# An antibody Fv against a DUF2835 domain-containing protein

The binder covered a surface of strands and adjoining loops on a DUF2835 domain-containing protein from Gammaproteobacteria, where arginines lay among valines, threonines and aromatic residues. Every gain, loss and unchanged result below was estimated by computation rather than measured, as were the structures.

Target sequence: MRDYILDLFITPEELLRYYSGEVVTVVARSRSGVTVRFAARHLRKHVTSSGIRGTFRLTTDDQNRFIALDSL

Starting Fv: VH: EVQLVESGGGLVRPGRSLRLSCTVSGFTFSDHEMSWVRQAPGKGLEWISFIRSKAYGYTKEYAASVKGRFTISRDDSKNIAYLQMNSLKTEDTAVYYCTRGLAIHVDEPYNTAMDVWGQGTTVTVSS VL: DIQMTQSPSSLSASVGDRVTITCRTSQDISKYLAWYQQKPGKAPKLLIFDAKILETGVPSRFSGSGSGTVFTLTISSLQPEDFAAYYCQQYKSTPYTFGQGTRLEIK

The two are predicted to dock like this:
């Protein structure tokens, strides 16, 4: 199990690009300084009217497969 | 601090072989794709190969100019990437840079830019 | 292979100038373009990736734009340390390819 702590700040305008399929991946830098790329579909349950703003835990297995994206 | 240090360059005659090494520190080497990029004297940059991380089965790709002659490899236990260069030609004369892939990819491997570069090692192939 | 053509090949500019360098690609590469700076005798340094994302530690006077086949690097107010060679690079597909470079010289 691997965890990445991400501070995400995604505007409603940016989210529209994900929903339209224009942008299919999210690129974020973790608090440990590691840049992580993951599928934008994992943001869906975190969407608010103000976009996405907050701290999240991205969890993967040891083969970099997605497990969870949790709001902290 | 993240460091990549190339070694193994030198002067060799055409047809001979060299092995370049890239020793890394300051990051989890096994998580990152690694590339070699070369620059001939007074010329631009040419990507020559990458090797993906263990999570993606260490898959490799090569530029046509070196395919069949060069072999990229890595030893994650030693934090070293390698470029075995066989059947060297004068047009292989260049500074060779080791580079680190920018992102850790979740699920699918994605191609990426190169965020850390070594200082380079010089290979001169001449008779 | 995806061919990358930069323009101009060289230019002269003064400190404080706004500078734009263009990279054109032979195929649609979506956003998968990076910009690098290289000073004489040094390794390249990543400035921008995914066309528009500024790498950590890169001054905000650098910006990237474009998608598809036409991309630009803009320096909004040129500083003395910005005189260097600049390269675009696509990573949509292998082999990764670079533009031929743009030499930015002091006027």

Binder residues carry H: for the heavy chain or L: for the light chain, and target residues have no prefix. Numbering is sequential along each chain and follows no antibody scheme. Each mutant was made from the best design so far and compared with it.

## Around Arg37 and the tip of CDR-H3

L:Asp50Gly removed a CDR-L2 carboxylate that formed a salt bridge with Arg37. The mutant was a much poorer predicted binder than the starting design. It could not be placed reliably on the target, perhaps because Arg37 needed a countercharge when covered by the antibody.

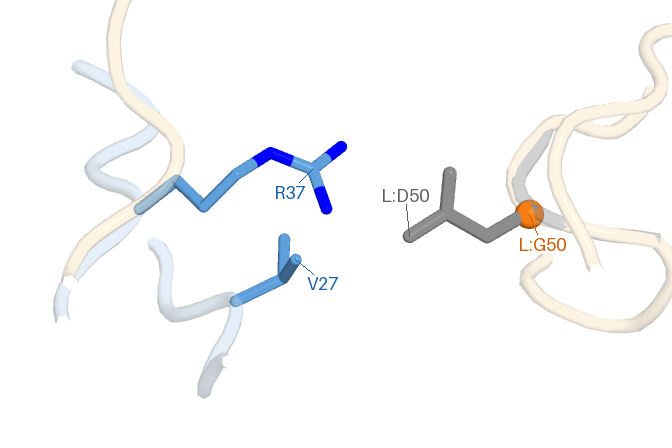
L:Asp50Gly laid onto the earlier pose near Val27 and Arg37, with the old side chain gray, the new residue orange and target residues blue. The close-ups each come from a single predicted structure, whose polar contacts are dashed; the description keeps to bonds found in a majority of the models.

H:Val106, in CDR-H3, made a backbone hydrogen bond with Arg37 and rested against Arg37, Phe38, Thr60 and Phe66. H:Val106Gly gave a far poorer predicted binder, with no dependable binding mode. Glycine probably left this largely nonpolar patch unfilled and loosened the loop.

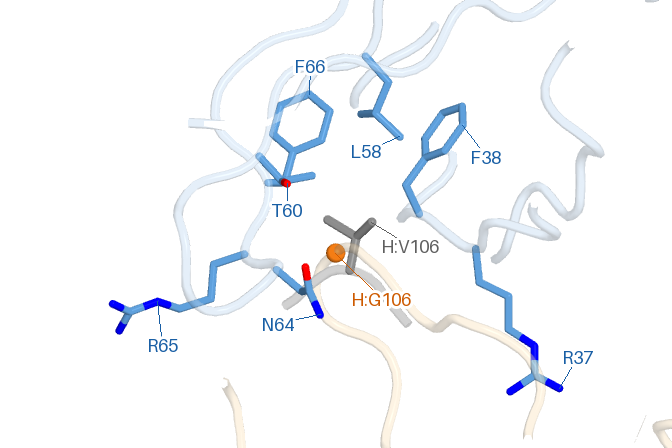
H:Val106Gly beside Arg37, Phe38, Thr60 and Phe66.

H:Pro109Asp replaced a CDR-H3 proline that had no lasting contact with the target. The result was a poorer predicted binder. Aspartate made no lasting contact either, so the contacts did not explain the decline, although proline's restricted backbone may have helped shape the loop.

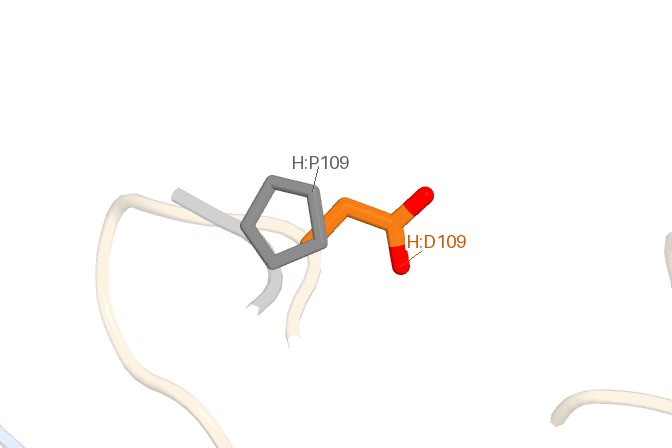
H:Pro109Asp, with no target residue near enough to be drawn.

H:Val106Ala shortened the valine lying against Arg37, Phe38, Thr60 and Phe66 to a methyl side chain. This mutant was a much poorer predicted binder, and its position on the target was uncertain. Alanine lacks glycine's unusual flexibility, so lost nonpolar bulk was the likelier cause of both results.

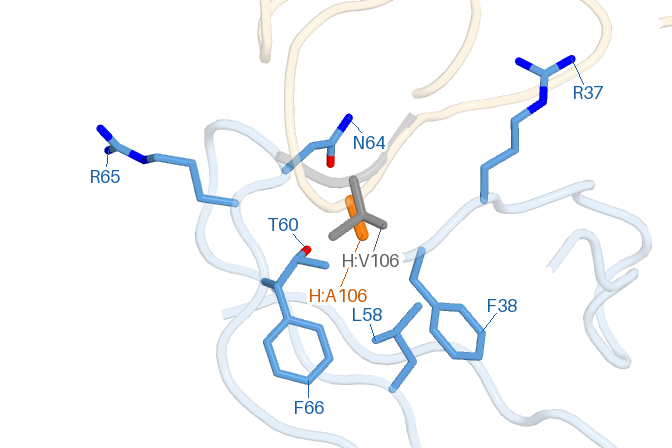
H:Val106Ala with Arg37, Phe38, Leu58, Thr60 and Phe66.

The framework residue L:Phe49 lay against Val27, and L:Phe49Arg exchanged its ring for a long cationic side chain. A far poorer predicted binder resulted, with no trustworthy model of the complex. The mutation plausibly sacrificed a hydrophobic contact while bringing positive charge to an arginine-rich surface.

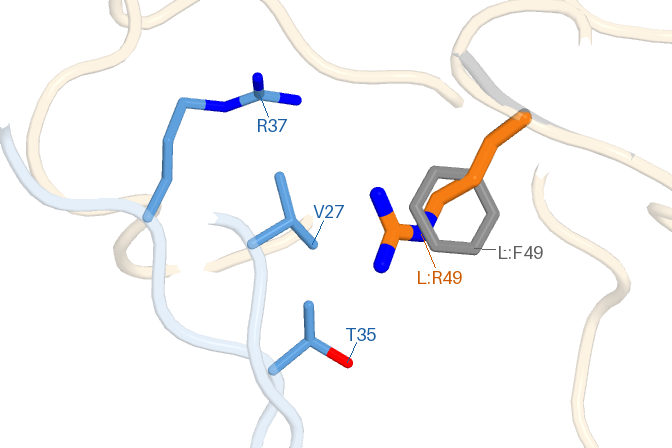
L:Phe49Arg superimposed on the earlier pose, with Val27, Thr35 and Arg37.

H:Ile104Ser and H:Asp107Leu were made together. The isoleucine touched Tyr4 and Val34 and paired its backbone with those of Thr35 and Arg37, while the aspartate hydrogen-bonded to the backbones of Asn64 and Phe66. The double mutant was a much poorer predicted binder and had no reliable placement. Lost hydrophobic packing, a lost side-chain hydrogen bond or both could have been responsible.

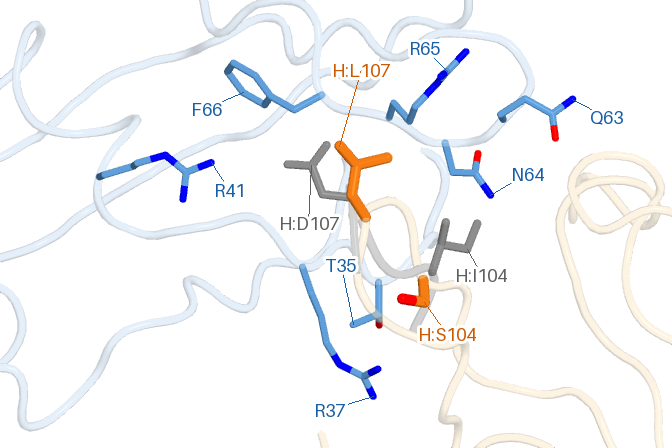
H:Ile104Ser and H:Asp107Leu near Thr35, Arg37, Asn64 and Phe66.

## Along the Thr25 and Val34 strands

H:Tyr110Leu put an aliphatic side chain in place of a CDR-H3 ring that leaned on Thr25 and Arg37. The mutant was neither a better nor a poorer predicted binder and was not kept. Leucine made no persistent contact, but H:Tyr56 gained a hydrogen bond to Asn64, which may have offset the loss.

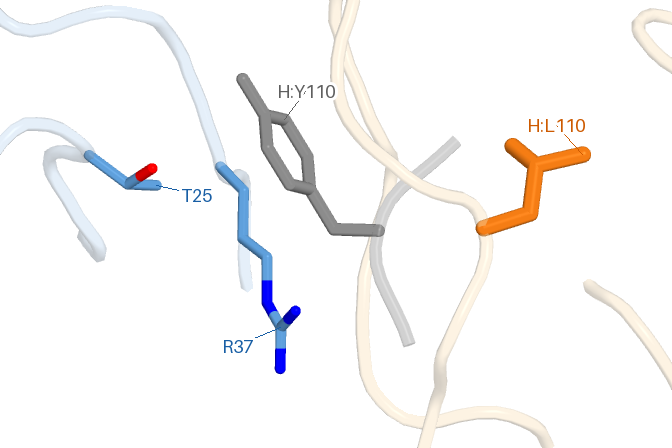
H:Tyr110Leu next to Thr25 and Arg37.

In CDR-L1, L:Tyr32Trp enlarged a ring that only grazed Arg37. It gave a comparable predicted binder, so the starting design remained the best so far. Tryptophan settled against Arg37, and H:His32 gained contact with Val34, but this extra packing brought no evident benefit.

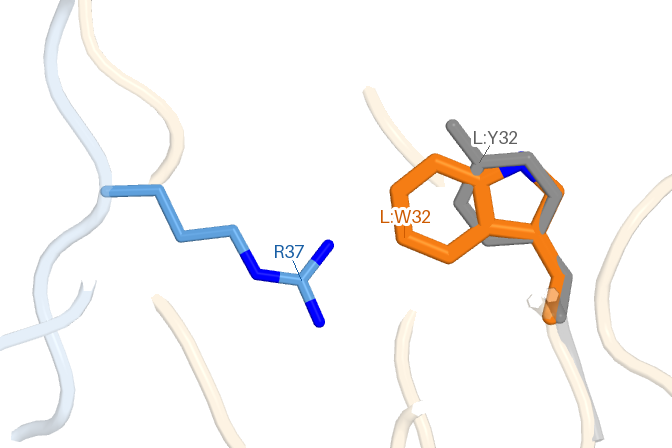
L:Tyr32Trp beside Arg37, with the earlier binder laid onto the new pose.

H:Ile104Phe was combined with L:Glu55Asp. The isoleucine sat against Tyr4 and Val34 with its backbone bonded to Thr35 and Arg37, and the CDR-L2 glutamate formed a salt bridge with Arg29. Together the mutations made a far poorer predicted binder, whose contacts could not be assigned with confidence. The ring may have crowded the paired backbones, or the shorter acid may have fallen short of Arg29; neither was tested alone.

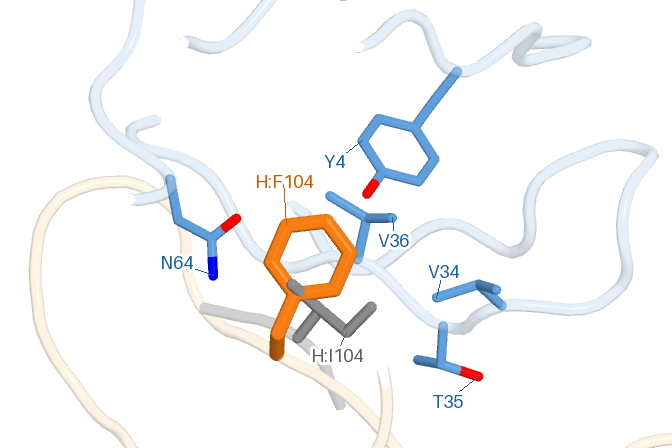
H:Ile104Phe among Tyr4, Val34, Thr35, Val36 and Asn64.

H:His105Asn changed a CDR-H3 residue in light contact with Arg37 and Asn64, and the accompanying L:Thr94Ser changed a CDR-L3 residue with no stable target contact. This mutant was a better predicted binder, and both mutations were carried forward. The asparagine hydrogen-bonded to Arg37, while the serine stayed out of regular contact. That bond was a plausible contributor, though the effects of the two mutations were not separated.

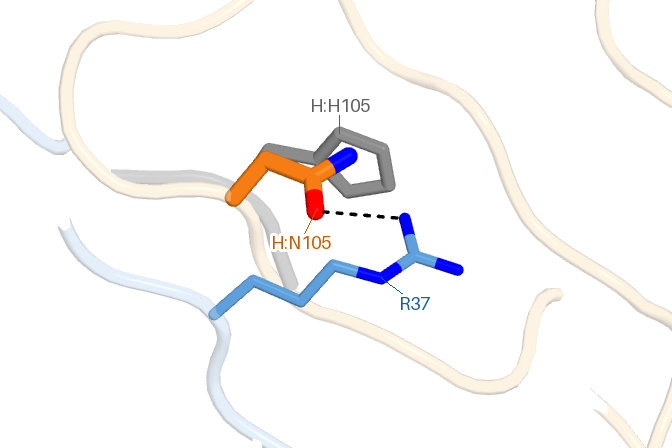
H:His105Asn alongside Arg37.

H:Val106Asn placed an amide of roughly valine's size in the position facing Arg37, Phe38, Thr60 and Phe66. Compared with the new best design so far, it was a much poorer predicted binder. No convincing bound arrangement emerged. Taken with glycine and alanine, this suggested that the site needed both bulk and nonpolar character.

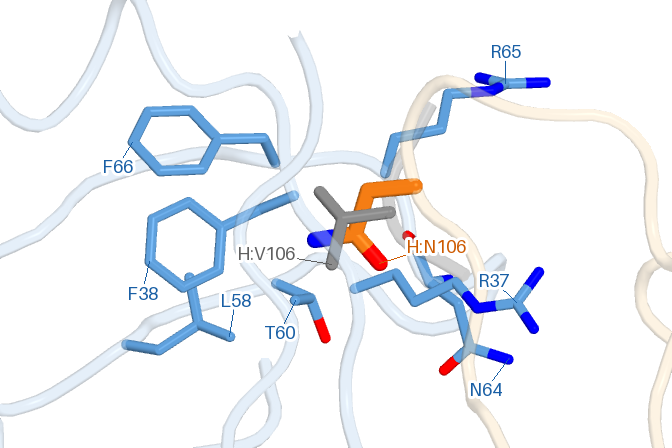
H:Val106Asn facing Arg37, Phe38, Thr60 and Phe66.

H:His32Tyr altered a CDR-H1 histidine that did not consistently reach the target. The mutant proved a better predicted binder and became the best design so far. Tyrosine only brushed Val34, but H:Ala55 gained packing with Asn64, as did H:Tyr110 with Thr25 and Arg37. Meanwhile H:Ile104 lost contact with Tyr4, and H:Asn105 and H:Asn111 lost hydrogen bonds to Arg37. A small resettling of the loops may have mattered more than the tyrosine's own contact.

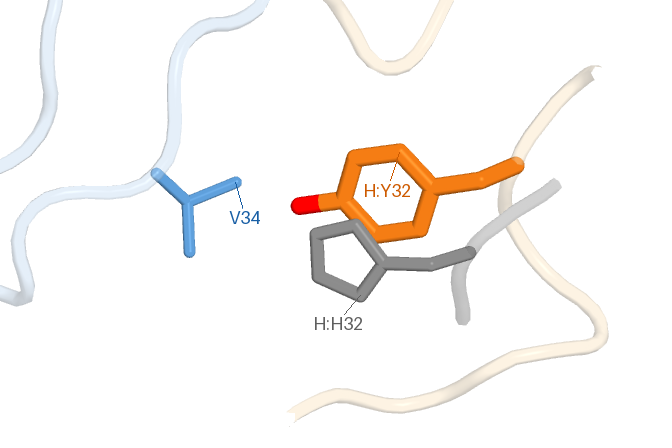
H:His32Tyr near Val34.

## The Asn64 and Val23 loops

H:Asp107Arg reversed the charge of a residue that paired its backbone with Asn64, hydrogen-bonded to the backbone of Phe66 and lay against that residue. The outcome was a far poorer predicted binder without a well-defined placement. Arginine's side chain cannot accept a hydrogen bond from a backbone amide as aspartate's can, and nearby Arg41 and Arg65 may have repelled it.

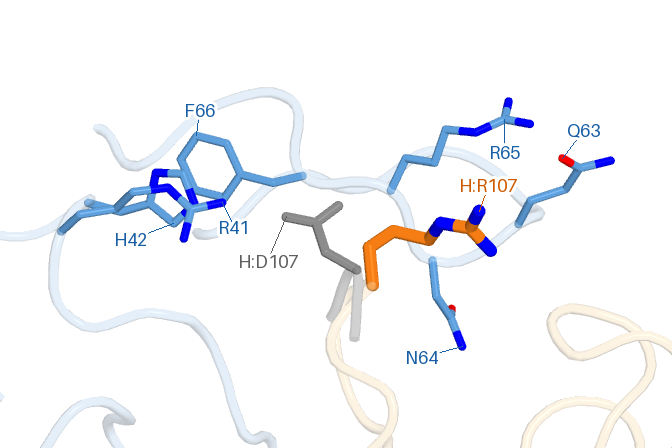
H:Asp107Arg with Arg41, Asn64, Arg65 and Phe66.

H:Asp107Phe replaced the same partner of Asn64 and Phe66, while L:Tyr32Ala removed a ring that skimmed Thr25 and Arg37. This pair yielded a much poorer predicted binder, and the complex was too uncertain to interpret. Loss of the aspartate's hydrogen bond would fit the other mutants at H:107, but the light-chain mutation could also have contributed.

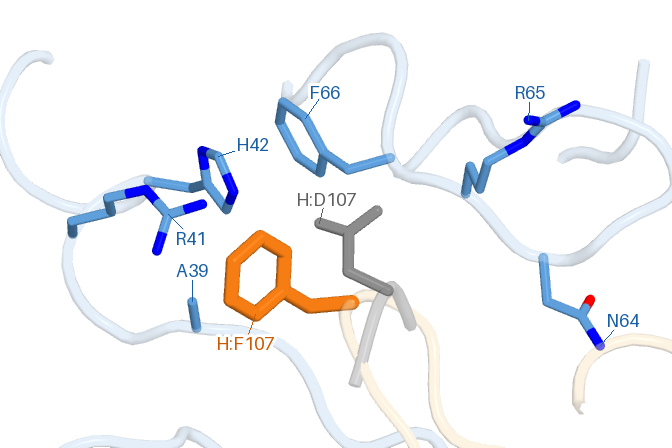
H:Asp107Phe near Ala39, Arg41, His42 and Phe66.

L:Lys31, in CDR-L1, held its positive charge close to that of Arg37. With L:Lys31Ile the design was a much better predicted binder, and the mutation was kept. Isoleucine packed against Val23 and H:Ala103 gained contact with Val36, although the salt bridge between L:Glu55 and Arg29 was lost. The gain probably came from relieving repulsion and adding a hydrophobic contact at the same position.

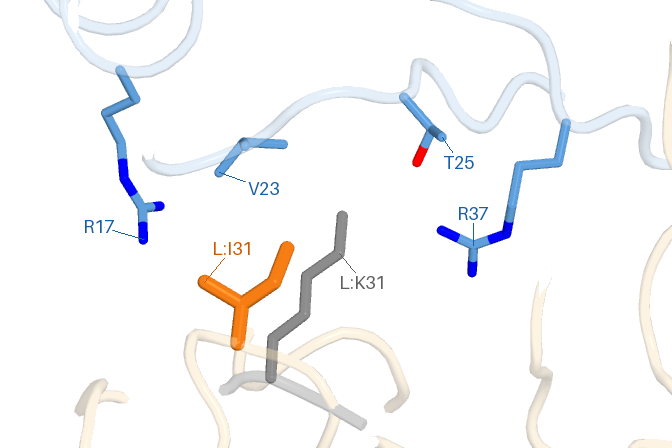
L:Lys31Ile among Arg17, Val23, Thr25 and Arg37.

H:Asp107Tyr introduced a phenol ring where aspartate bonded to the backbones of Asn64 and Phe66 and now lay against both Arg65 and Phe66. It was a far poorer predicted binder than the best design so far. Tyrosine kept the backbone bond to Asn64 and reached Arg41, but gave up the contacts with Arg65 and Phe66, and H:Val106 no longer packed against Arg37. The small carboxylate apparently fitted this loop in a way the larger replacements could not.

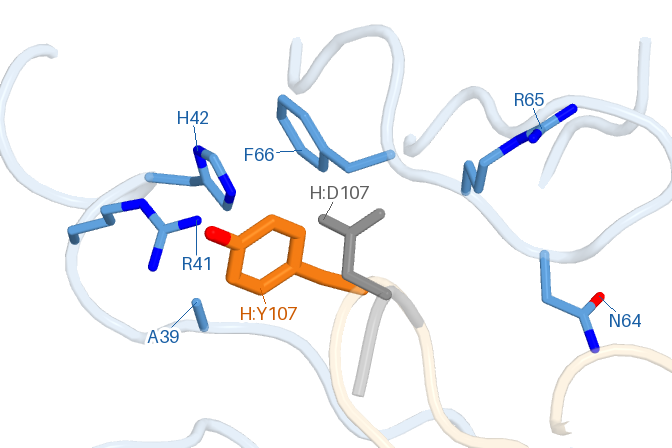
H:Asp107Tyr beside Arg41, Asn64, Arg65 and Phe66.

## The flanks of CDR-H3

H:Tyr110Val substituted a short, branched side chain for the ring covering Thr25 and Arg37. The mutant was a much poorer predicted binder. Valine still touched Arg37 but not Thr25, and H:Asp107 gained a salt bridge with Arg41. Leucine had lost both contacts without penalty in the starting design, so lost packing alone did not explain this result. Valine's branching near the backbone, or the mutations adopted in between, may have made the difference.

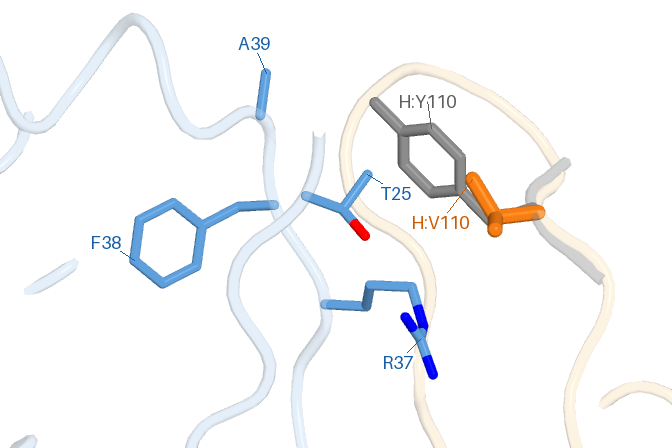
H:Tyr110Val with Thr25, Arg37, Phe38 and Ala39.

H:Ala103Val enlarged a residue resting on Thr35 and Val36, and H:Asn105Glu added an acid where asparagine made only glancing contact with Arg37 and Asn64. The combination was a far poorer predicted binder. Valine touched Thr35 and Arg37, and glutamate packed against Arg37 and formed a salt bridge with it. However, H:Asp107 lost its packing with Phe66, L:Ile31 left Val23, and L:Ser30 lost a hydrogen bond to the backbone of Glu22. One or both larger side chains may have shifted the binder at a cost the salt bridge did not repay.

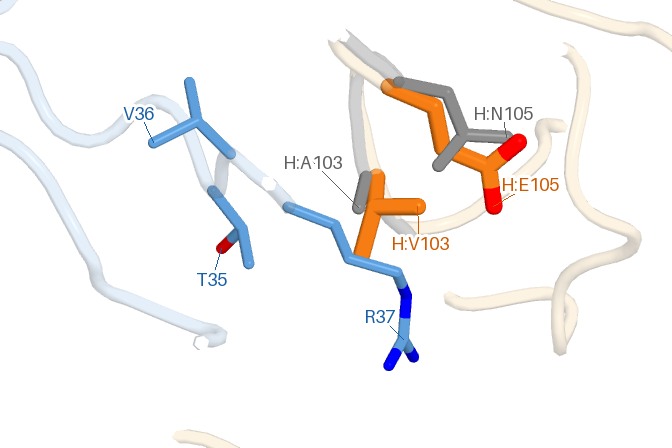
H:Ala103Val and H:Asn105Glu along Thr35, Val36 and Arg37.

## The whole interface

The best design overall carried H:His32Tyr, H:His105Asn, L:Lys31Ile and L:Thr94Ser. It was a much better predicted binder than the starting Fv, and its interface was modelled with confidence.

Final Fv: VH: EVQLVESGGGLVRPGRSLRLSCTVSGFTFSDYEMSWVRQAPGKGLEWISFIRSKAYGYTKEYAASVKGRFTISRDDSKNIAYLQMNSLKTEDTAVYYCTRGLAINVDEPYNTAMDVWGQGTTVTVSS VL: DIQMTQSPSSLSASVGDRVTITCRTSQDISIYLAWYQQKPGKAPKLLIFDAKILETGVPSRFSGSGSGTVFTLTISSLQPEDFAAYYCQQYKSSPYTFGQGTRLEIK

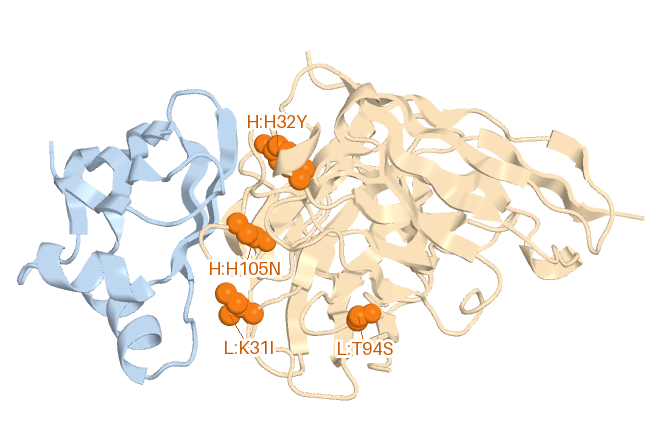
The final complex, with the target pale blue, the binder pale orange and the side chains that differ from the start as orange spheres.

The predictions favored a CDR-H3 that paired its backbone with Thr35, Arg37 and Asn64. Its key side chains were a branched, nonpolar valine at H:106, against Phe38, Thr60 and Phe66, and a compact aspartate at H:107, bonded to the backbone of Phe66. Alanine at H:103, isoleucine at H:104 and a neutral asparagine at H:105 were also preferred, though only double mutants tested them. Tyrosine suited H:32 and H:110, with leucine tolerated at H:110 in the starting design.

On the light chain, the predictions favored an acid at L:50 opposite Arg37, an aromatic ring at L:49 against Val27 and a hydrophobic residue at L:31 against Val23. They disfavored positive charge at L:31, L:49 or H:107, smaller or polar residues at H:106, bulky residues at H:107, aspartate in place of H:Pro109, and valine at H:110. New contacts with Arg37 were not enough on their own to make a better predicted binder.